# Nanobody mutations at the loops of an expansin-like domain

The surface this nanobody covers is a patch of loops rich in proline, methionine and leucine, bordered by polar residues on neighbouring strands. It belongs to an expansin-like EG45 domain-containing protein from a flowering plant (Magnoliopsida).

Target sequence: MKMQKQRVLTFLLFTASLTFPSLIHSLGAKCAANAPSVQQTQVGNGYPPKFMVEVQNNCPMCPVINIHLKCGGFPQALVNPRLLKVVAPDDCVVNGGLPLSPLQEISFNYSHQKFLMHPSSWSFQCE

Starting nanobody: DVQLVESGGGLVQAGGSLRLSCAASGFTFSNYYMYWGRQAPGKGREWVSGIDPSGSETAYASSVKGRFTISRDNAKNTLYLQMNNLKPEDTALYYCVKIDLYYDSDSGIYRRDAYWGQGTQVTVSS

Computed backbone of the complex, before any changes:
């Protein structure tokens, strides 16, 4: 199961590099198929509930910098700004904009009703 | 069944060189990205370098770029790290690393399986 899933990711990178001329523009931008991801897991059932947020660099080759999330009305007081900083409504910066190494992740917890979080912008440092 | 066995560490004077090797088994080595990581005393693990399956693309942490060279020999299932101009701050336990990234459709999340060797010690004296 894991080997097949891992091959799918590796295969997509390989296939995108070699087999589709219409993807040449995206092949010139390394990691185009490897956008960062955000996962949230409830880790406490008290009042308020507690969530662990994981932000992942899914690119196997390049560090990623300047990850921004759409974070709704997330209040800064819930988290250390070194991990997640609210810079505007619905706009949060991960890790102070500092690099996450290839396949590295960063995590933090908060206690509140769940906030939806989605990556909105990022830059891979492939050079 | 994944096995990663590092060798080639040792004691070396500052400015010296070492070449690390990692013998890989239990998987099709040529299909996978491979990495070197290290852990200095009292510090967390640090990514050092990575190489794609073919060996054609490499990447380095800024602290080692220009001094270290990652390479692989897919016919021998072996990963290498050539370390030149070594500094005392390079003193660490060096690990060969395989990281499997996959999407788990049952849970709807990305998962990581990381495989680390036992490590080989590099000690750089002043």
């Amino acid at each position: 199961m894991k080997m097949q899933k891992q091959r799918v990711l590796t295969f997509l990178l390989f296939t995108a590099s070699l087999t589709f001329p219409s993807l040449i523009h995206s092949l010139g931008a390394k990691c185009a198929a490897n956008a960062p991801s955000v996962q949230q897991t409830q880790v406490g059932n008290g009042y308020p509930p507690k969530f662990m947020v994981e932000v992942q660099n899914n690119c196997p080759m390049c560090p990623v910098i300047n990850i921004h999330l759409k974070c709704g009305g997330f209040p800064q007081a819930l988290v250390n700004p070194r991990l997640l900083k609210v810079v505007a409504p619905d706009d949060c910066v991960v890790n102070g904009g500092l690099p996450l190494s290839p396949l590295q992740e960063i995590s933090f917890n908060y206690s509140h009703q769940k906030f939806l979080m989605h990556p909105s912008s990022w830059s891979f440092q492939c050079e | 069944d994944v096995q990663l066995v590092e060798s080639g560490g040792g004691l070396v004077q500052a400015g010296g060189s070492l070449r690390l090797s990692c013998a890989a088994s239990g998987f099709t080595f040529s299909n996978y990205y491979m990495y070197w990581g290290r852990q200095a005393p009292g510090k967390g693990r640090e990514w050092v370098s990575g190489i794609d399956p073919s060996g054609s693309e490499t990447a380095y942490a800024s602290s080692v770029k220009g001094r270290f060279t990652i390479s692989r020999d897919n016919a021998k299932n072996t990963l290498y790290l050539q370390m030149n101009n070594l500094k005392p701050e390079d003193t660490a336990l060096y690990y060969c690393v395989k990281i499997d990234l996959y999407y788990d459709s049952d849970s709807g999340i990305y998962r990581r399986d990381a495989y680390w060797g036992q490590g080989t010690q590099v000690t750089v004296s002043s």

Every structure and effect described here comes from comparing predicted models, and none is measured. Residues are numbered sequentially along each chain, without an antibody numbering scheme.

At the start, the binder's Tyr33 and Ala59 lie against the target's Met61, and its Tyr35 hydrogen-bonds to the Pro60 backbone. Binder Trp47 covers target Ser101 and Pro102, while CDR3 reaches Leu103 and the polar border. Each mutant is built on and compared with the template, the best design so far. Its mutations are kept only if it ranks better.

## 1. T58K+A114F

T58K+A114F comes out ahead in the prediction and becomes the template. In CDR3, Ala114 has no steady contact, whereas phenylalanine reaches the edge of the target's Leu103 and Gln104. Lys58 in CDR2 only grazes target Lys30 and Met61. The binder resettles, bringing Trp47 onto target Pro63 and Arg112 onto Leu103, which Tyr35 and Leu101 leave. Covering leucine with a nonpolar ring may help, but the two mutations share the credit.

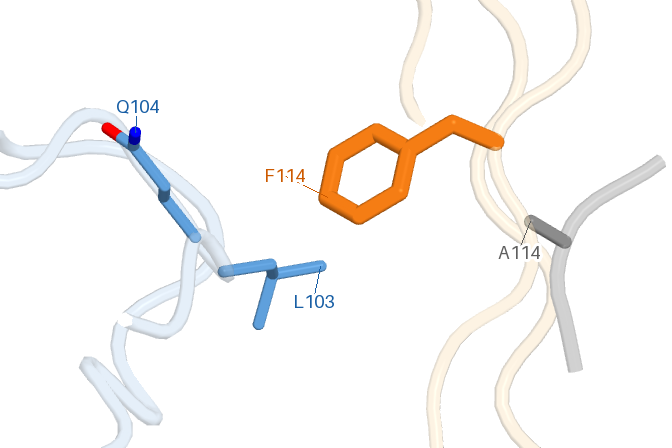
A114F beside target Leu103 and Gln104, with the old side chain gray, the new one orange and target residues blue. Dashes in these pictures mark polar contacts in a single prediction; the discussion ignores those that don't recur across predictions.

## 2. Y33S+K58Y

Y33S+K58Y ranks far worse. In CDR1, Tyr33 rests against the target's Pro60 and Met61, but serine only skims the methionine, and binder Ala59 also loses its packing there. Tyr58 gains a backbone hydrogen bond to target Lys30, which probably cannot repay the lost nonpolar cover.

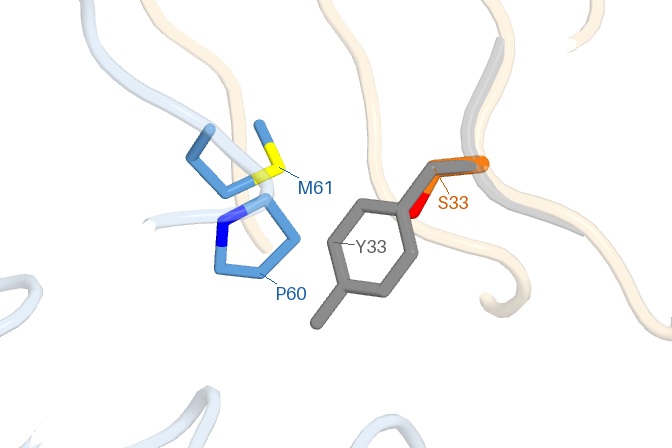
Y33S with target Pro60 and Met61, the old binder overlaid on the new pose.

## 3. Y33M+E57W

Y33M+E57W is a poorer predicted binder. Methionine keeps the contacts of Tyr33 with target Pro60 and Met61. In CDR2, tryptophan trades the salt bridge between Glu57 and target Lys30 for packing against Lys30 and Met61. Losing either the charge pair or the tyrosine ring could be responsible.

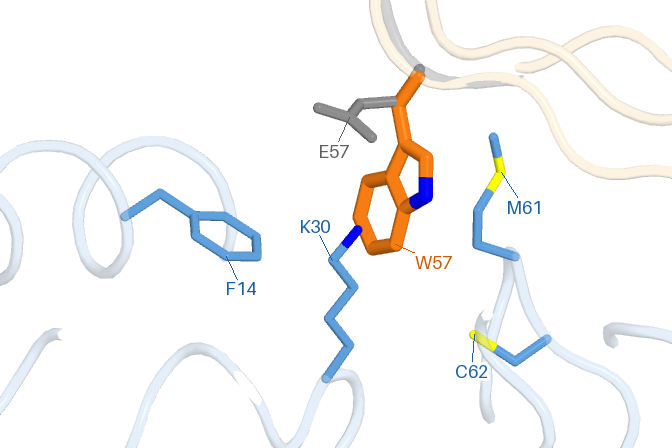
E57W near target Lys30 and Met61, the old binder overlaid on the new pose.

## 4. Y110I+F114A

The prediction puts Y110I+F114A behind the template. At CDR3 position 110, tyrosine brushes the target's Gln56, and isoleucine is similarly loose beside Gln39 and Gln56. Restoring Ala114 removes the contact with target Leu103 and Gln104. This fits a useful role for Phe114 without isolating it.

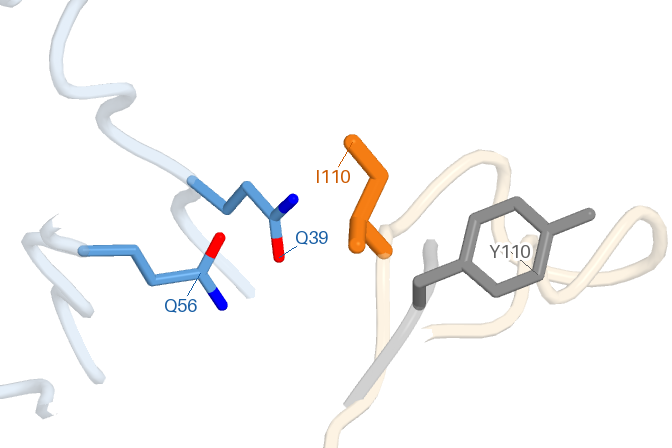
Y110I beside target Gln39 and Gln56.

## 5. R112Y+F114Y

R112Y+F114Y is predicted to be highly damaging. The binder's Arg112 hydrogen-bonds to target Asn58 and the backbones of Asn57 and Leu103, and lies along Gln56 and Leu103. Tyrosine retains only the Leu103 packing. Tyr114 adds a bond to that leucine's backbone, but a hydroxyl seems a poor replacement for arginine's array of donors.

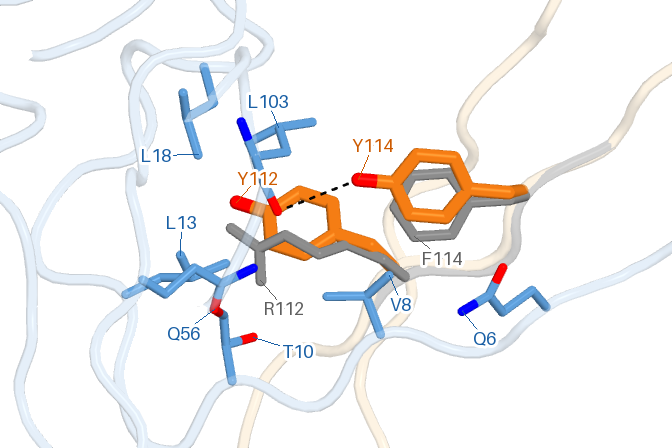
R112Y and F114Y near target Gln56 and Leu103, the old binder overlaid on the new pose.

## 6. Y33M+D52T

Y33M+D52T ranks worse. Met33 again contacts target Pro60 and Met61, and CDR2 residue 52 stays at the fringe of Met61 as either aspartate or threonine. The contacts explain little, though a flat ring may fit proline better than a flexible chain does.

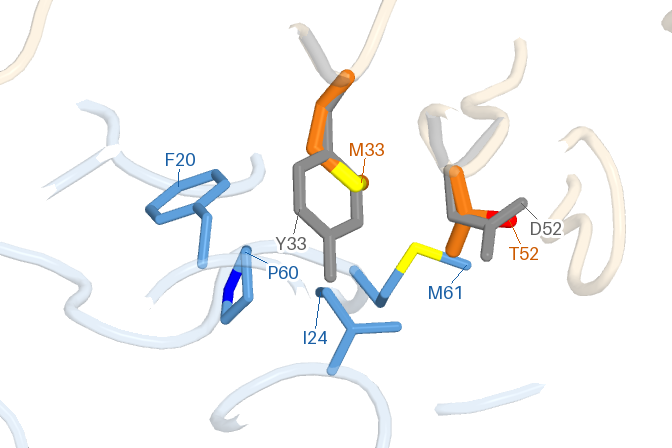
Y33M and D52T near target Pro60 and Met61, the old binder overlaid on the new pose.

## 7. Y33L+Y35M

With Y33L+Y35M, the design falls far behind in the prediction. Leu33 still meets target Pro60 and Met61, but Met35 cannot make the tyrosine's hydrogen bond to the Pro60 backbone. It lies against target Leu103 instead, as do binder Leu101 and Phe114. The added nonpolar contact apparently does not offset losing both CDR1 rings and that bond.

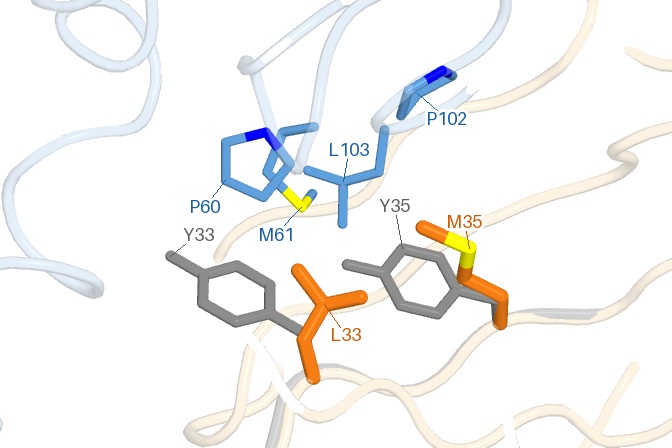
Y33L and Y35M near target Pro60, Met61 and Leu103, the old binder overlaid on the new pose.

## 8. G50M+I99Y

G50M+I99Y is predicted to be severely deleterious, and the binder can no longer be placed reliably. In the template, Gly50 of CDR2 sits close to target Met61, and Ile99 of CDR3 rests against Leu103. Both replacements are bulkier, so crowding is plausible, though the uncertain structure cannot confirm it.

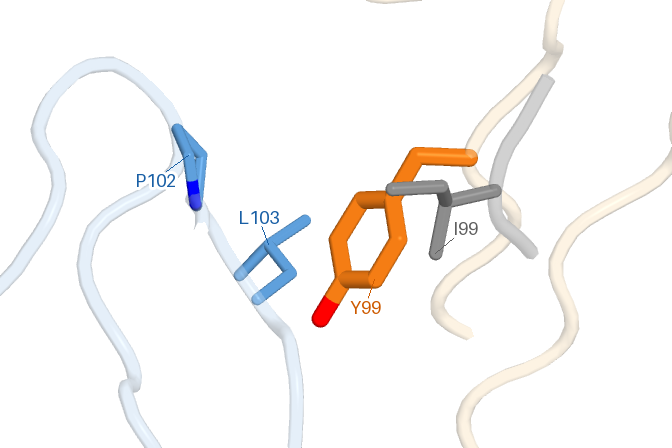
I99Y near target Pro102 and Leu103, the mutant overlaid on the earlier pose.

## 9. I99L+F114Y

I99L+F114Y is a much poorer predicted binder. Leu99 preserves the contact with target Leu103, and Tyr114 again bonds to its backbone, so no lost contact explains the drop. Altered branching at 99 or a polar hydroxyl at 114 may disturb the fit around this leucine.

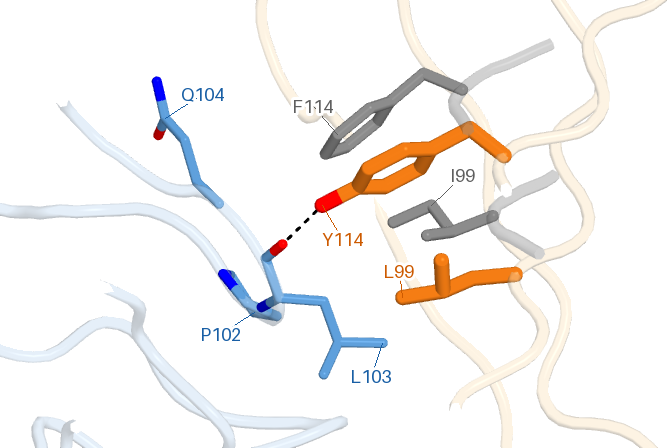
I99L and F114Y around target Pro102, Leu103 and Gln104.

## 10. L101Y+I109T

L101Y+I109T ranks better and becomes the template. Both positions lie in CDR3. Leu101 has no steady contact, while tyrosine lightly meets target Val8 and Pro60. The smaller, polar Thr109 loosens the contact with target Gln39.

As the binder shifts, its Tyr35, Trp47 and Val97 close around target Leu103. Binder Arg112 gives up its contacts with that leucine and its bond to Asn58. The gain may come from better enclosure of Leu103, and cannot be assigned to either mutation alone.

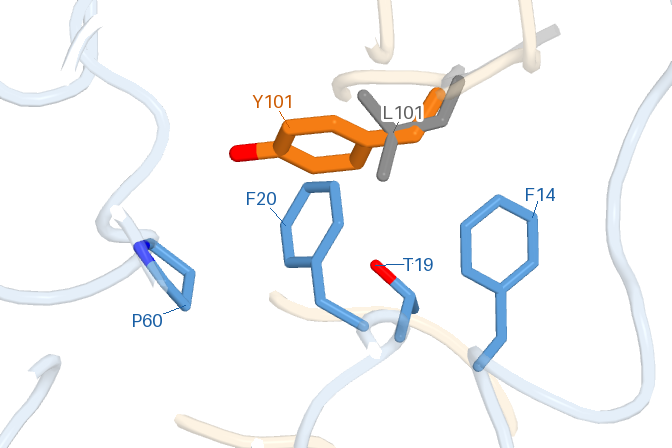
L101Y near target Phe14, Phe20 and Pro60, the old binder overlaid on the new pose.

## 11. Y101V+F114L

A large drop in predicted rank follows Y101V+F114L. Valine loses the tyrosine's light contacts with target Val8 and Pro60, and binder Tyr110 loses a backbone hydrogen bond to Gln56. Leu114 lies against target Leu103, as Phe114 now does in the template. Ring size or shape may matter at either position.

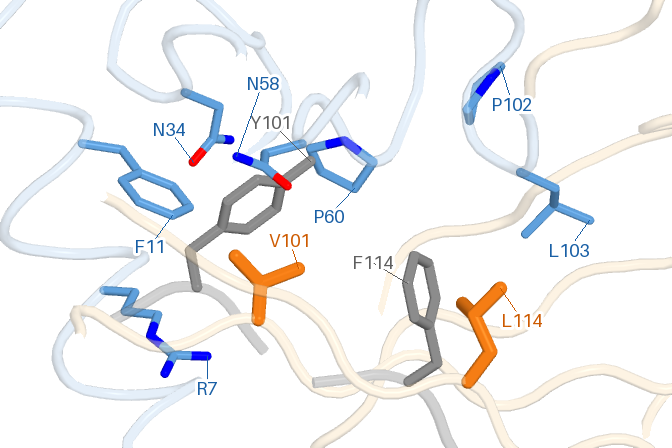
Y101V and F114L near target Pro60 and Leu103.

## 12. A59W+D113E

A59W+D113E ranks far worse and yields no dependable binding orientation. Ala59 in CDR2 fits against target Met61, while Asp113 in CDR3 has no steady partner. Tryptophan overfilling the alanine's space seems the likelier cause, although the mutations are not separated.

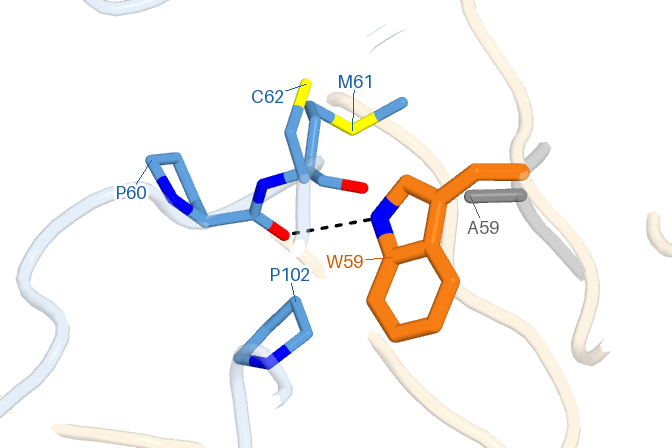
A59W near target Pro60, Met61 and Pro102.

## 13. N31Y+F114Y

N31Y+F114Y is predicted to be strongly damaging. CDR1 residue 31 makes no steady contact before or after. Tyr114 exchanges packing against target Leu103 for a bond to its backbone, and binder Trp47 and Val97 withdraw from that leucine. New polar contacts with target Lys30 and Asn58 do not rescue it. Every mutant carrying F114Y so far ranks far worse, which casts suspicion on the hydroxyl.

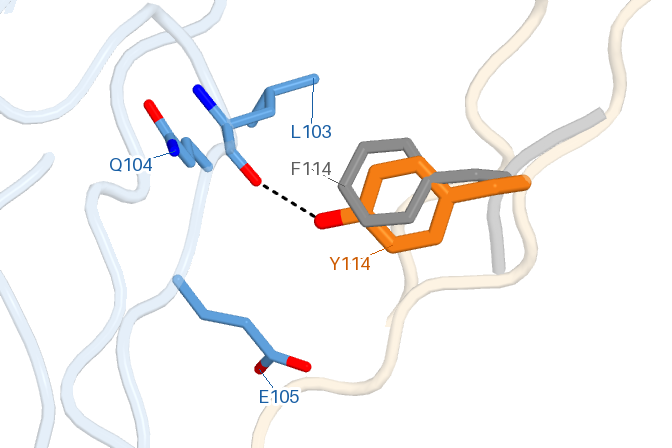
F114Y beside target Leu103, Gln104 and Glu105, the old binder overlaid on the new pose.

## 14. N31E+I51L

N31E+I51L is predicted to be neutral, so the template stays. Binder residue 31 remains without a steady contact, and CDR2 residue 51 only skirts target Met61 in either form. Their peripheral placement probably explains the tolerance.

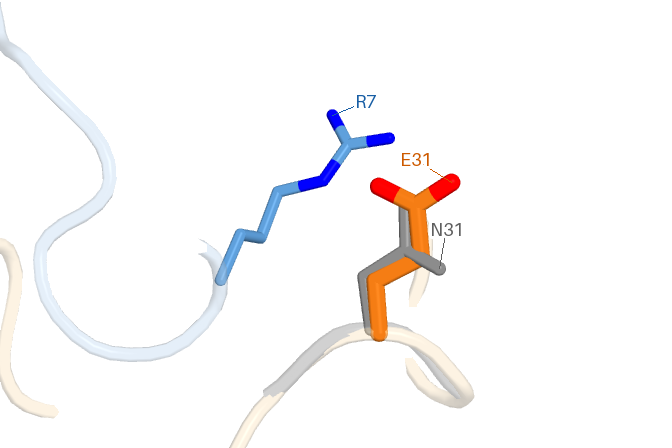
N31E with target Arg7, the old binder overlaid on the new pose.

## 15. Y33R+D104N

Y33R+D104N comes out far behind in the prediction. Arg33 still lies against target Pro60 and Met61, but brings a charge to a nonpolar patch. CDR3 residue 104 has no steady contact in either form. Binder Tyr35 and Val97 leave target Leu103, and Tyr110 loses its bond to Gln56, suggesting that the disturbance spreads across the interface.

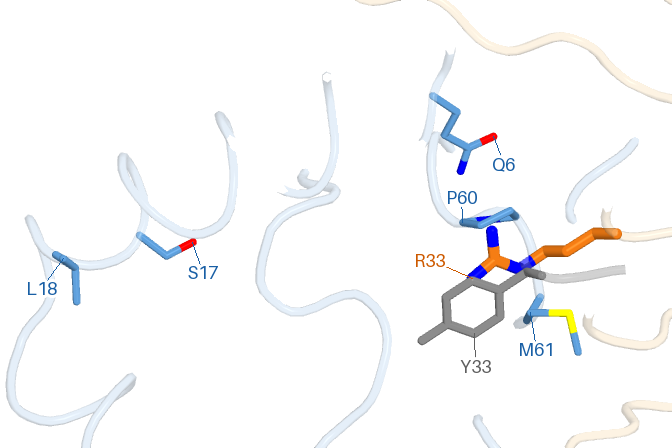
Y33R beside target Pro60 and Met61.

## 16. Y101M+D113Q

Y101M+D113Q is a poorer predicted binder. Met101 brushes target Asn58 and Leu103 instead of Val8 and Pro60, and Gln113, like the aspartate, has no steady partner. Binder Arg112 recovers its bonds to Asn58 and the Leu103 backbone, but Tyr35, Trp47 and Val97 release that leucine. This largely reverses the rearrangement in mutant 10, hinting that Tyr101 supports it.

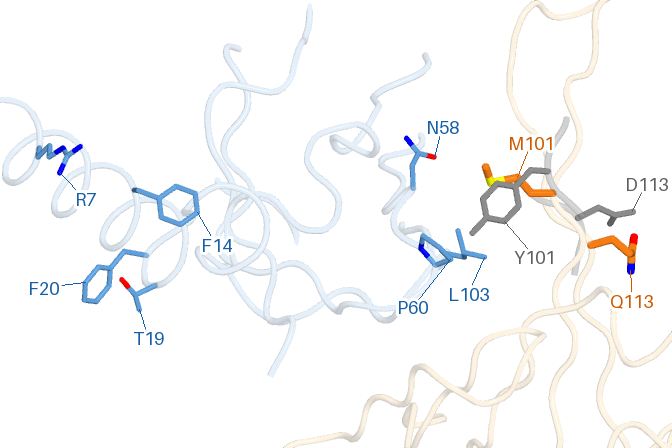
Y101M and D113Q with target Asn58, Pro60 and Leu103.

## 17. E57D+Y101I

E57D+Y101I is predicted to be deleterious. Asp57 forms a salt bridge with target Lys30 and meets Met61, both of which Glu57 only grazes in this template. Ile101 moves onto target Leu103, while binder Tyr35, Trp47 and Val97 again come away and Arg112 regains the same bonds. Enclosing the leucine appears to be worth more than these polar gains.

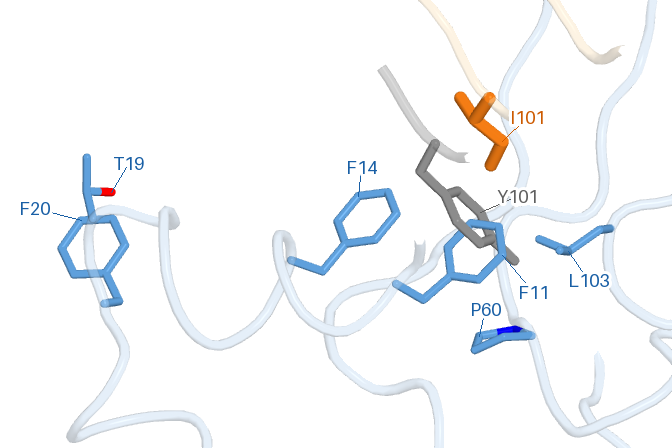
Y101I near target Pro60 and Leu103.

## 18. Y33I+D104V

Y33I+D104V ranks worse. Ile33 keeps contact with target Pro60 and Met61, and Val104 newly skims Thr19 and Phe20. Binder Tyr101 and Tyr110 gain packing against Pro60 and Asn58, respectively, but Arg111 loses a salt bridge with target Glu54 and Arg112 leaves Gln56. Those losses, or the missing ring at 33, may account for the decline.

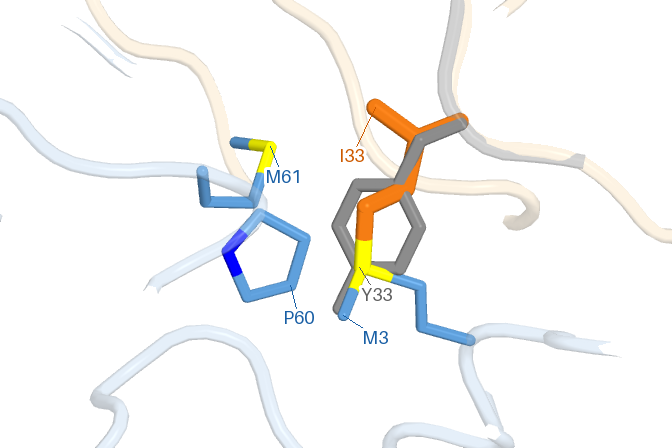
Y33I beside target Pro60 and Met61, the old binder overlaid on the new pose.

## The resulting design

The best design is mutant 10, carrying T58K+L101Y+I109T+A114F. It ranks far better than the start, with moderate confidence in its predicted interface.

Final nanobody: DVQLVESGGGLVQAGGSLRLSCAASGFTFSNYYMYWGRQAPGKGREWVSGIDPSGSEKAYASSVKGRFTISRDNAKNTLYLQMNNLKPEDTALYYCVKIDYYYDSDSGTYRRDFYWGQGTQVTVSS

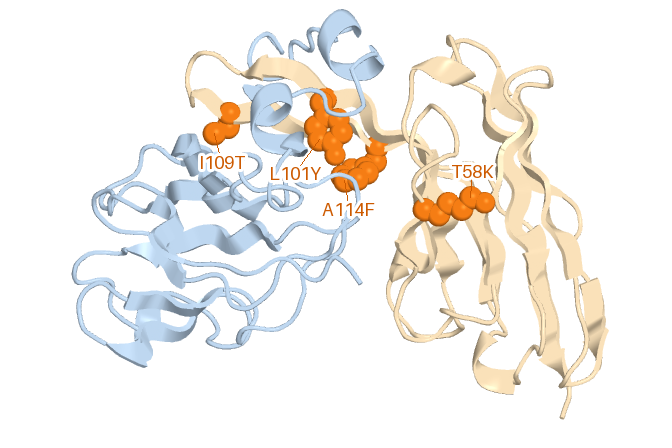
The final complex, with the target pale blue, the binder pale orange and side chains that differ from the start as orange spheres.

## What this target wants

The predictions favor a nonpolar enclosure for target Leu103, built from the binder's Tyr35, Trp47, Val97, Ile99 and Phe114. Tyrosine at binder position 101 seems to support this arrangement better than aliphatic residues do. Over target Pro60 and Met61, they favor a ring at 33, a hydrogen-bonding tyrosine at 35, and small residues at 50 and 59.

Along the polar border, the preferred model has binder Arg112 bonding to the backbones of target Asn57, Pro102 and Gln104, and Arg111 pairing with Glu54. Binder Tyr110 bonds through its backbone to Gln56 and lies against target Leu13 and Phe20.

The predictions argue against replacing Tyr33, adding bulk at 50, 59 or 99, or putting a hydroxyl on Phe114. Extra polar contacts do not appear to repay a looser fit around target Leu103. Since all mutations come in pairs, each single-position preference remains an inference.